# Changing an antibody Fv against the flagellar chaperone FliS

The target is FliS, a flagellar export chaperone from an unclassified Desulfotomaculum. The site is a mostly helical surface where charged and aromatic side chains lie close together.

Target sequence: MVKEQITSYAQNKVTTAPPEKLVLMLYEEALNFIAQAKQALEAGNLAKTNYFLGCSQKILNELRASLNFEAGEIAFNLERIYEYLNFRLMQANVKKDAKVLTEVVELLTEIKGAWAKSACKLSS

Starting Fv: VH: DVQLQQSGAELVRPGASVKLSCKASGYTFTDYKLHWVKQTPVHGLEWIGAIKPRNGYTAYSQKFKGKATKTADKSSSTAYMELRSLTSEDSAVYYCTIDIILIIPNAYWGQGTLVTVSS VL: DIVMTQSPKSMSMSVGERVTLSCKASENVYSMPSWYQQKPEQSPKLLIYGASNRYTGVPDRFTGSGSATDFTLTLSSVQAEDLADYYCGQGFTLPVTFGAGTKLELK

In silico complex, binder last:
């Protein structure tokens, strides 16, 4: 359902939203920071864990701040998802829980795939 | 103390419209999304839609598009919902409710407004 | 729309019993679902958010658990004031959807 809404959101050419390519780069950057945080956590480096999770949260805040709510339901859905991801990253950091990070990666990857599918269609 | 004070019960005729209000206090009105929820014995709790009071952006359940219109008045800290072309199926208790932090949904609820559409 | 299926529809119990309520989502809702209590002639009250986090003022006899599609609300020792309807809900994606509820009654 959300994946279908992302395609429609991107294809409707809403002018106040950032380009799909920028959104994809932000997702990739967030995922990269989470991967680095997970490695740091496995190595027992809590300072690096905290730093990289904080970087990922800043990216989620940028994604949330860039939403165009004139698009209606999909912008509200994405807002809820970004806020959930921020909450779960905070919980993972406090609890030092790698399983929560895996859940965050799963959700971010799923949504990134929907953006990538939309970007591919536009470039053809 | 967060409070959502809803307008009083409405008895209306089929085909008419009604405008319900939800006055917020105890928090900064523009900080939280406000939702409207319908409750009937048959269908239970049904989400109608949400509004962001700061800018008026809305989302509606597909079922309620064309039926409900939501607005917010920042100066009075009051959200409104107009229901139009009323039928007996619109008879329900209608709640307003807010999310506190974005992850804590429906943390405070108004007392509900009973709408009765006479058949 | 994500369907939230609650079971049982109702149950009768004695004070002090342990009760477990079920809520199943038709799609993965991660750990987003919330639980609500509604007493007769009152509005719903948030009990649990994020599947397992008790909201402010909620007694510790209420425990939420689960993830993905299967969620439970457990009352470790039911009190008389816990007699109510209980709903689960999700706002992971719009529209927000609620279960049909579980009614708890005294024997």
């Amino acid at each position: 359902m959300v994946k279908e809404q992302i395609t429609s959101y991107a294809q409707n050419k809403v002018t106040t939203a950032p380009p799909e390519k920028l959104v994809l780069m932000l997702y990739e950057e967030a995922l990269n920071f989470i991967a680095q945080a997970k490695q740091a956590l496995e190595a027992g480096n809590l300072a690096k864990t905290n730093y990289f999770l904080g970087c990922s949260q800043k990216i989620l805040n940028e994604l949330r701040a860039s939403l165009n709510f004139e698009a209606g339901e999909i912008a509200f859905n994405l807002e809820r998802i970004y806020e959930y991801l921020n909450f779960r990253l905070m919980q993972a950091n406090v609890k030092k829980d790698a399983k929560v990070l895996t859940e965050v990666v799963e959700l971010l990857t799923e949504i990134k795939g929907a953006w990538a599918k939309s970007a591919c269609k536009l470039s053809s | 103390d967060v409070q959502l004070q809803q307008s009083g019960a409405e008895l209306v005729r089929p085909g008419a419209s009604v405008k319900l209000s939800c006055k917020a206090s105890g928090y900064t009105f523009t900080d939280y999304k406000l939702h409207w929820v319908k409750q009937t014995p048959v269908h239970g709790l049904e989400w109608i839609g949400a509004i962001k009071p700061r800018n008026g952006y809305t989302a509606y359940s597909q079922k309620f598009k064309g039926k409900a219109t939501k607005t917010a008045d920042k100066s009075s800290s009051t959200a409104y919902m107009e229901l139009r072309s009323l039928t007996s199926e619109d008879s329900a208790v209608y709640y307003c409710t807010i999310d506190i932090i974005l992850i804590i949904p429906n943390a405070y609820w108004g007392q509900g407004t009973l709408v009765t559409v006479s058949s | 729309d994500i369907v939230m299926t609650q079971s049982p529809k109702s149950m009768s119990m004695s004070v002090g019993e342990r009760v477990t309520l079920s809520c199943k989502a038709s799609e993965n809702v991660y750990s987003m679902p919330s639980w609500y209590q509604q007493k007769p002639e009152q509005s719903p009250k948030l009990l649990i958010y994020g599947a397992s986090n008790r909201y402010t003022g909620v007694p510790d006899r209420f425990t939420g658990s689960g993830s993905a599609t299967d969620f439970t609300l457990t009352l470790s020792s039911v009190q008389a004031e816990d007699l109510a309807d209980y709903y689960c809900g999700q706002g992971f994606t719009l529209p927000v959807t609620f279960g049909a509820g579980t009614k708890l009654e005294l024997k």

Binder residues carry the label VH or VL, and unlabelled residues belong to FliS. Numbering runs sequentially along each chain, without an antibody numbering scheme. All structures and outcomes here come from computation, and none is measured in an experiment. Each step changes the parent, meaning the best design so far, and is compared with it.

## Step 1

What does VL Y49F + VL G91S do?

Prediction: Computed binding stays about level, and the parent is kept. Framework residue VL Y49 only grazes target F87, and phenylalanine finds no lasting contact. In CDR-L3, VL S91 gains a backbone hydrogen bond to R80, with no net benefit for the pair.

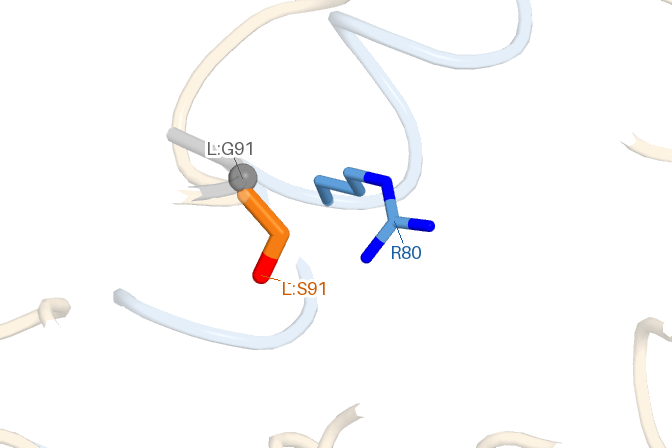
VL G91S beside target R80, with the old side chain gray, the new one orange and the target blue. The close-ups each come from a single predicted structure, whose polar contacts are dashed; the text follows the consensus of the predictions, so the two can differ.

## Step 2

How does VH K52G + VH A59R fare?

Prediction: This is a predicted loss. In the parent's CDR-H2, VH K52 lies against F69 and F76 and forms a salt bridge with E79, while VH A59 also meets F76. The variant cannot be placed reliably, so the explanation is an inference: glycine gives up the lysine's contacts, and arginine may crowd F76.

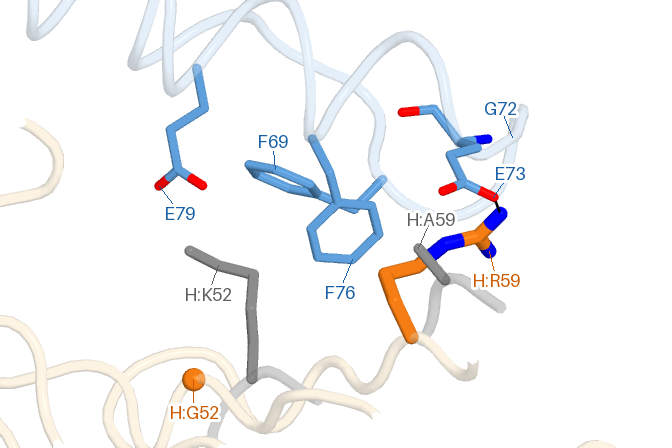
VH K52G + VH A59R with target F69, G72, E73, F76 and E79.

## Step 3

What follows from VH D99E + VH I104L in CDR-H3?

Prediction: Computed binding goes up, and both changes enter the parent. VH E99 keeps the salt bridge to R80, although it nears the like-charged E83. Neither side chain at VH 104 holds a steady contact. Elsewhere, VH L102 and VL F92 settle against Y84, while hydrogen bonds to Y84 and E110 disappear. Glutamate's longer reach may let the loops repack, but either change could contribute.

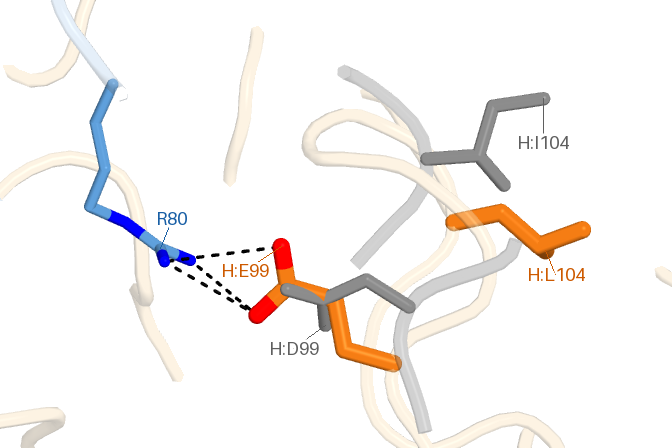
VH D99E + VH I104L with target R80.

## Step 4

What happens with VH K52L + VH E99D?

Prediction: The variant is expected to be a weaker binder. VH L52 still covers F69 and F76 but cannot pair with the charge of E79. The shorter VH D99 retains its bridge to R80. The missing charge is a plausible cause, though the pair also undoes part of step 3.

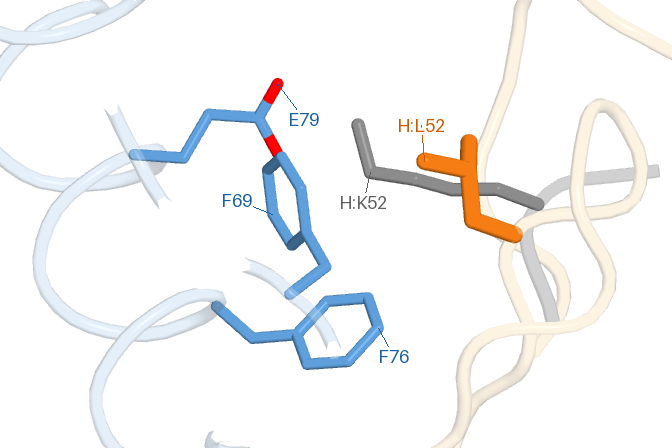
VH K52L with target F69, F76 and E79.

## Step 5

Where does VH Y57I + VL L94R lead?

Prediction: Predicted binding is much weaker. In the parent, VH Y57 rests on F69, E70 and F76, and VL L94 sits among E73, F76, N77 and R80. No dependable pose emerges for the variant. Losing the ring may cost packing, and the new arginine may be repelled by R80.

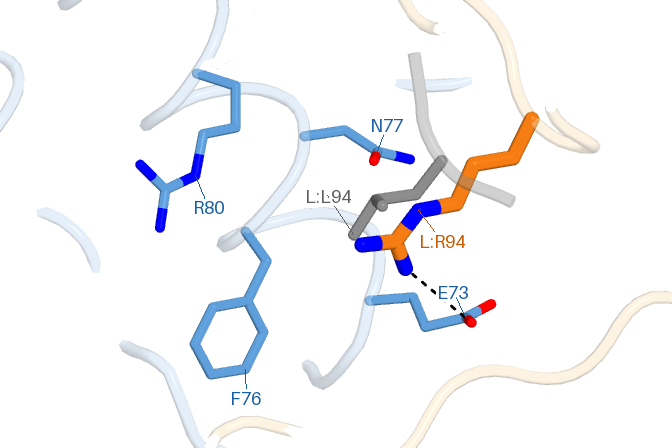
VL L94R with target E73, F76, N77 and R80.

## Step 6

What is the effect of VH E99W + VL G91D?

Prediction: Computed binding goes down. VH W99 leans on R80 where glutamate forms a salt bridge, and VL D91 supplies a bridge to R80 in place of a backbone hydrogen bond. VH L102 also loses contact with R80 and Y84. The relocated acid apparently does not make up for these losses.

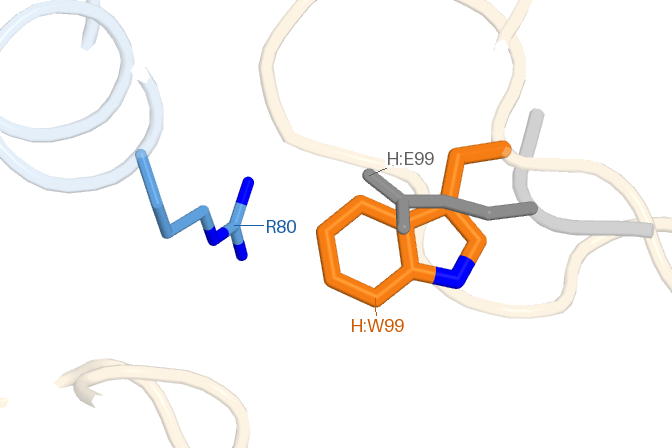
VH E99W beside target R80.

## Step 7

How does the design respond to VH K33Y + VH N55H?

Prediction: The result is a predicted gain, and this becomes the parent. In CDR-H1, VH K33 bridges to E79 and E83 but sits near the positive R80. Tyrosine hydrogen-bonds to the same acids and packs against F76, R80 and E83, probably relieving repulsion. VH H55 reaches F69 and hydrogen-bonds to E79, where asparagine has no stable contact. Meanwhile, VH K52 switches from E79 to E83. Both changes may help.

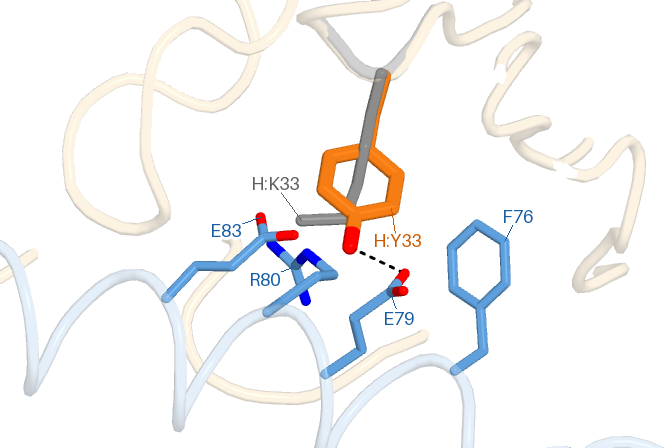
VH K33Y with target F76, E79, R80 and E83, the old binder overlaid on the new pose.

## Step 8

What comes of VH I51L + VH I103M?

Prediction: Predicted binding is weaker. VH 51 loses a glancing touch on F76, and VH M103 meets Y84 as isoleucine does. A salt bridge from VH K65 to E73 disappears, but other contacts form, so the cause is unclear.

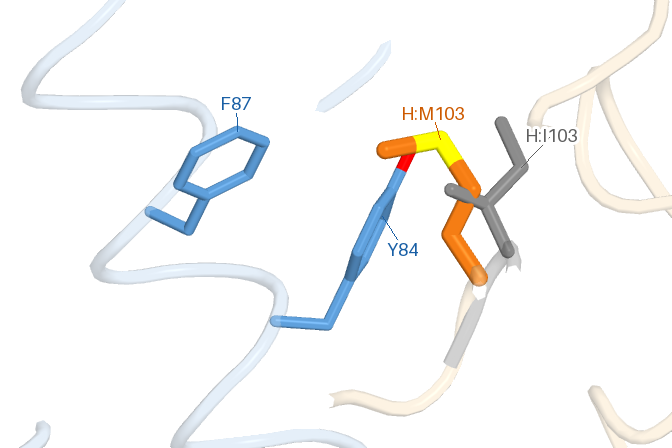
VH I103M with target Y84 and F87.

## Step 9

How does VH E99Y + VL L94Q compare with the parent?

Prediction: This is a large predicted loss. In the parent, VH E99 pairs with R80, and VL L94 nestles against F76, N77 and R80. The variant's pose is too uncertain to read, but removing both an acid and a nonpolar neighbour probably leaves R80 poorly held.

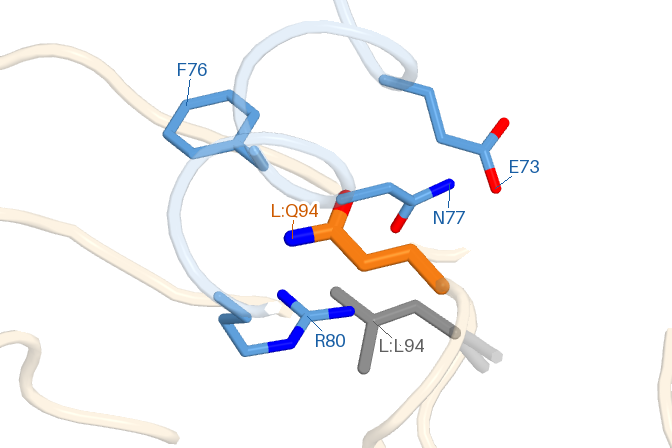
VL L94Q with target E73, F76, N77 and R80.

## Step 10

What does VL E27T + VL L94S bring?

Prediction: Computed binding falls. VL T27 loses the glutamate's contact with M1. VL S94 hydrogen-bonds to E73 and N77 but lacks leucine's packing against R80. The pose shifts, breaking the polar links from VH Y33 and VH K52 to E83 and from VH H55 to E79. The new hydrogen bonds seem not to repay that disruption.

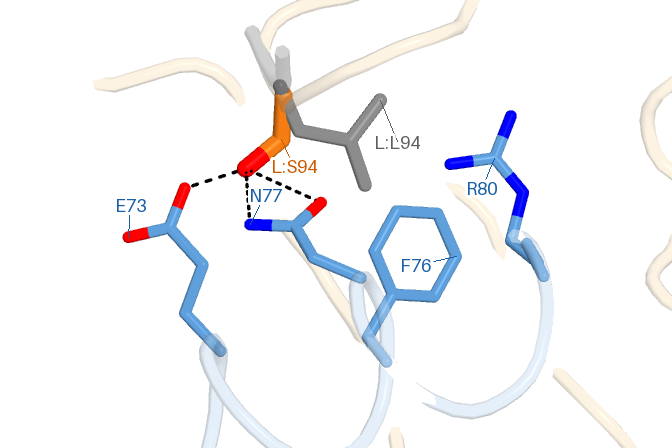
VL L94S with target E73, F76, N77 and R80.

## Step 11

What happens with VH Y33F + VH H55N?

Prediction: The variant is expected to be a far weaker binder. VH F33 stays against F76 and R80 but has no hydroxyl to offer E79 and E83. VH N55 gives up histidine's contacts with F69 and E79. Hydrogen bonding to these acids probably matters, although the share of each change is unknown.

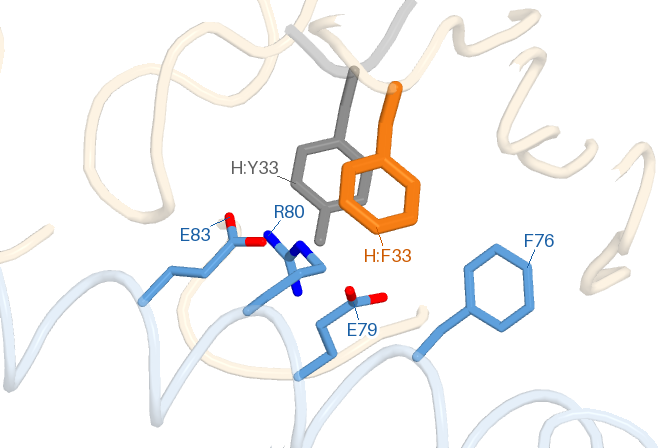
VH Y33F with target F76, E79, R80 and E83.

## Step 12

How does VL S31K + VL V96L fare?

Prediction: Predicted binding is stronger, and both changes are carried forward. Neither old residue has a steady contact in the parent. VL K31 now lies near the like-charged target K99, and VL L96 just brushes R80, which hardly explains the gain. The effect may be indirect: VH Y33 gains packing on E79, VH Y57 on F76 and VH I101 on E83, though some other contacts lapse.

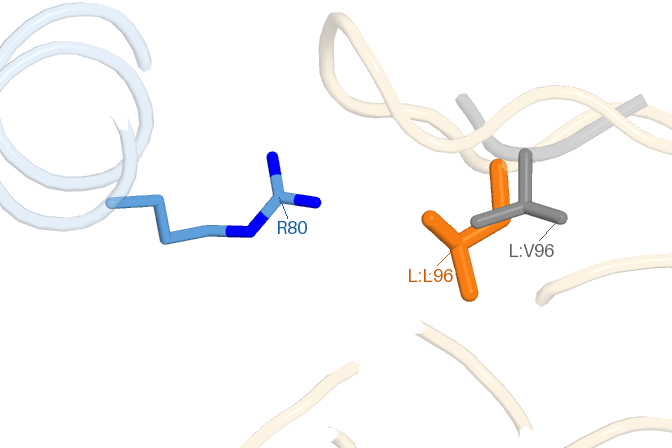
VL V96L beside target R80.

## Step 13

What follows from VH K52R + VH L102R?

Prediction: Computed binding drops sharply. VH R52 keeps the bridge to E83 and adds one to E79. However, VH R102 leaves leucine's place against R80, I81 and Y84 for E83 and F87, and VH I101 loses F87. The lost packing likely outweighs the added salt bridge.

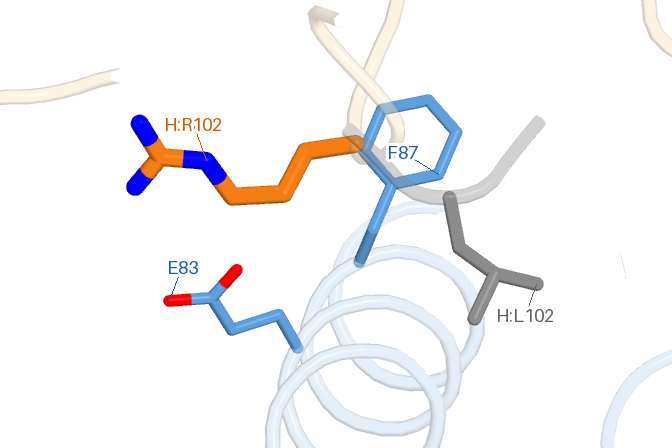
VH L102R with target E83 and F87, the old binder overlaid on the new pose.

## Step 14

What is the effect of VH I101Y + VL T93K?

Prediction: A large predicted loss results. VH Y101 retains isoleucine's contacts with E83 and F87 but misses Y84. VL T93 skims M1, V2, N77 and R80, whereas lysine skims only N77 and R80. Either the lost Y84 contact or a positive charge near R80 could be responsible.

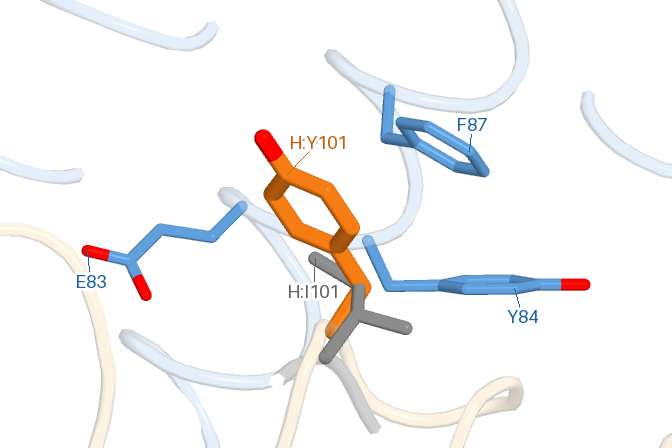
VH I101Y with target E83, Y84 and F87.

## Step 15

Where does VH I101Y + VH L102R lead?

Prediction: Predicted binding is far weaker. Both new side chains rest only on F87, while the parent's pair also covers R80, I81, E83 and Y84. This suggests that the patch suits branched aliphatic residues, though neither change is tested alone.

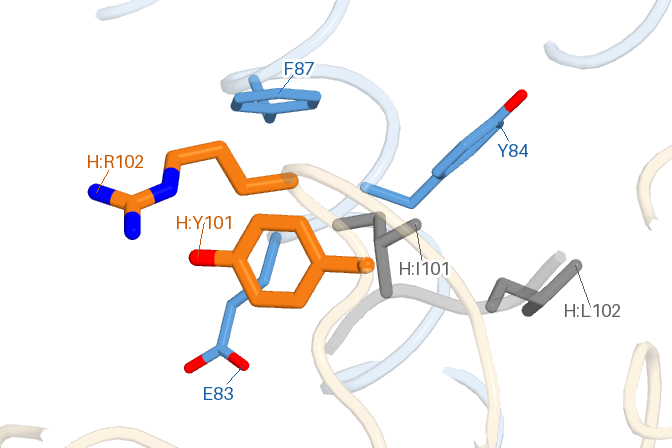
VH I101Y + VH L102R with target E83, Y84 and F87, the old binder overlaid on the new pose.

## The best design

The best design comes from step 12 and carries VH K33Y + VH N55H + VH D99E + VH I104L + VL S31K + VL V96L. Its interface is modelled with confidence, and its predicted binding is much stronger than the starting Fv's.

Final Fv: VH: DVQLQQSGAELVRPGASVKLSCKASGYTFTDYYLHWVKQTPVHGLEWIGAIKPRHGYTAYSQKFKGKATKTADKSSSTAYMELRSLTSEDSAVYYCTIEIILILPNAYWGQGTLVTVSS VL: DIVMTQSPKSMSMSVGERVTLSCKASENVYKMPSWYQQKPEQSPKLLIYGASNRYTGVPDRFTGSGSATDFTLTLSSVQAEDLADYYCGQGFTLPLTFGAGTKLELK

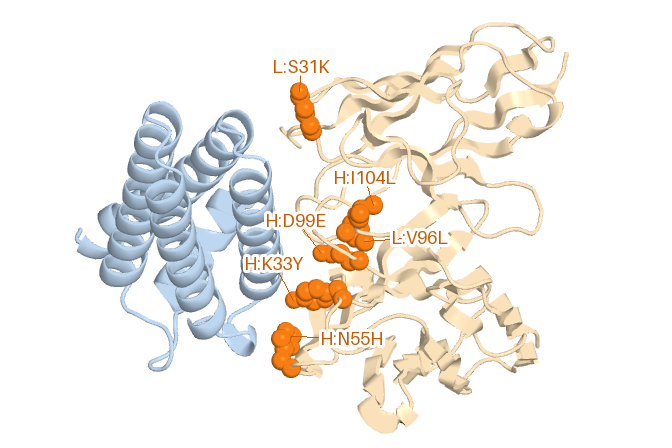
The final complex, with FliS pale blue, the binder pale orange and the side chains that differ from the start as orange spheres.

## What FliS wants from a binder

Because the changes come in pairs, preferences at single positions are inferences. The predictions favor surrounding target R80 with an acid at VH 99, preferably glutamate, and with packing from tyrosine at VH 33 and leucine at VH 102 and VL 94. For E79 and E83, they favor hydrogen-bond donors, VH Y33 and VH H55, along with a positive charge at VH 52. The target's rings suit an aromatic VH Y57 against F69 and F76, and branched aliphatic residues at VH 101 to 103 around Y84 and F87.

The predictions argue against polar or charged residues at VL 94, aromatics at VH 99, uncharged residues at VH 52, tyrosine at VH 101 and arginine at VH 102. They also disfavor removing the donors at VH 33 and VH 55 together, or trading established nonpolar packing for an extra hydrogen bond or salt bridge.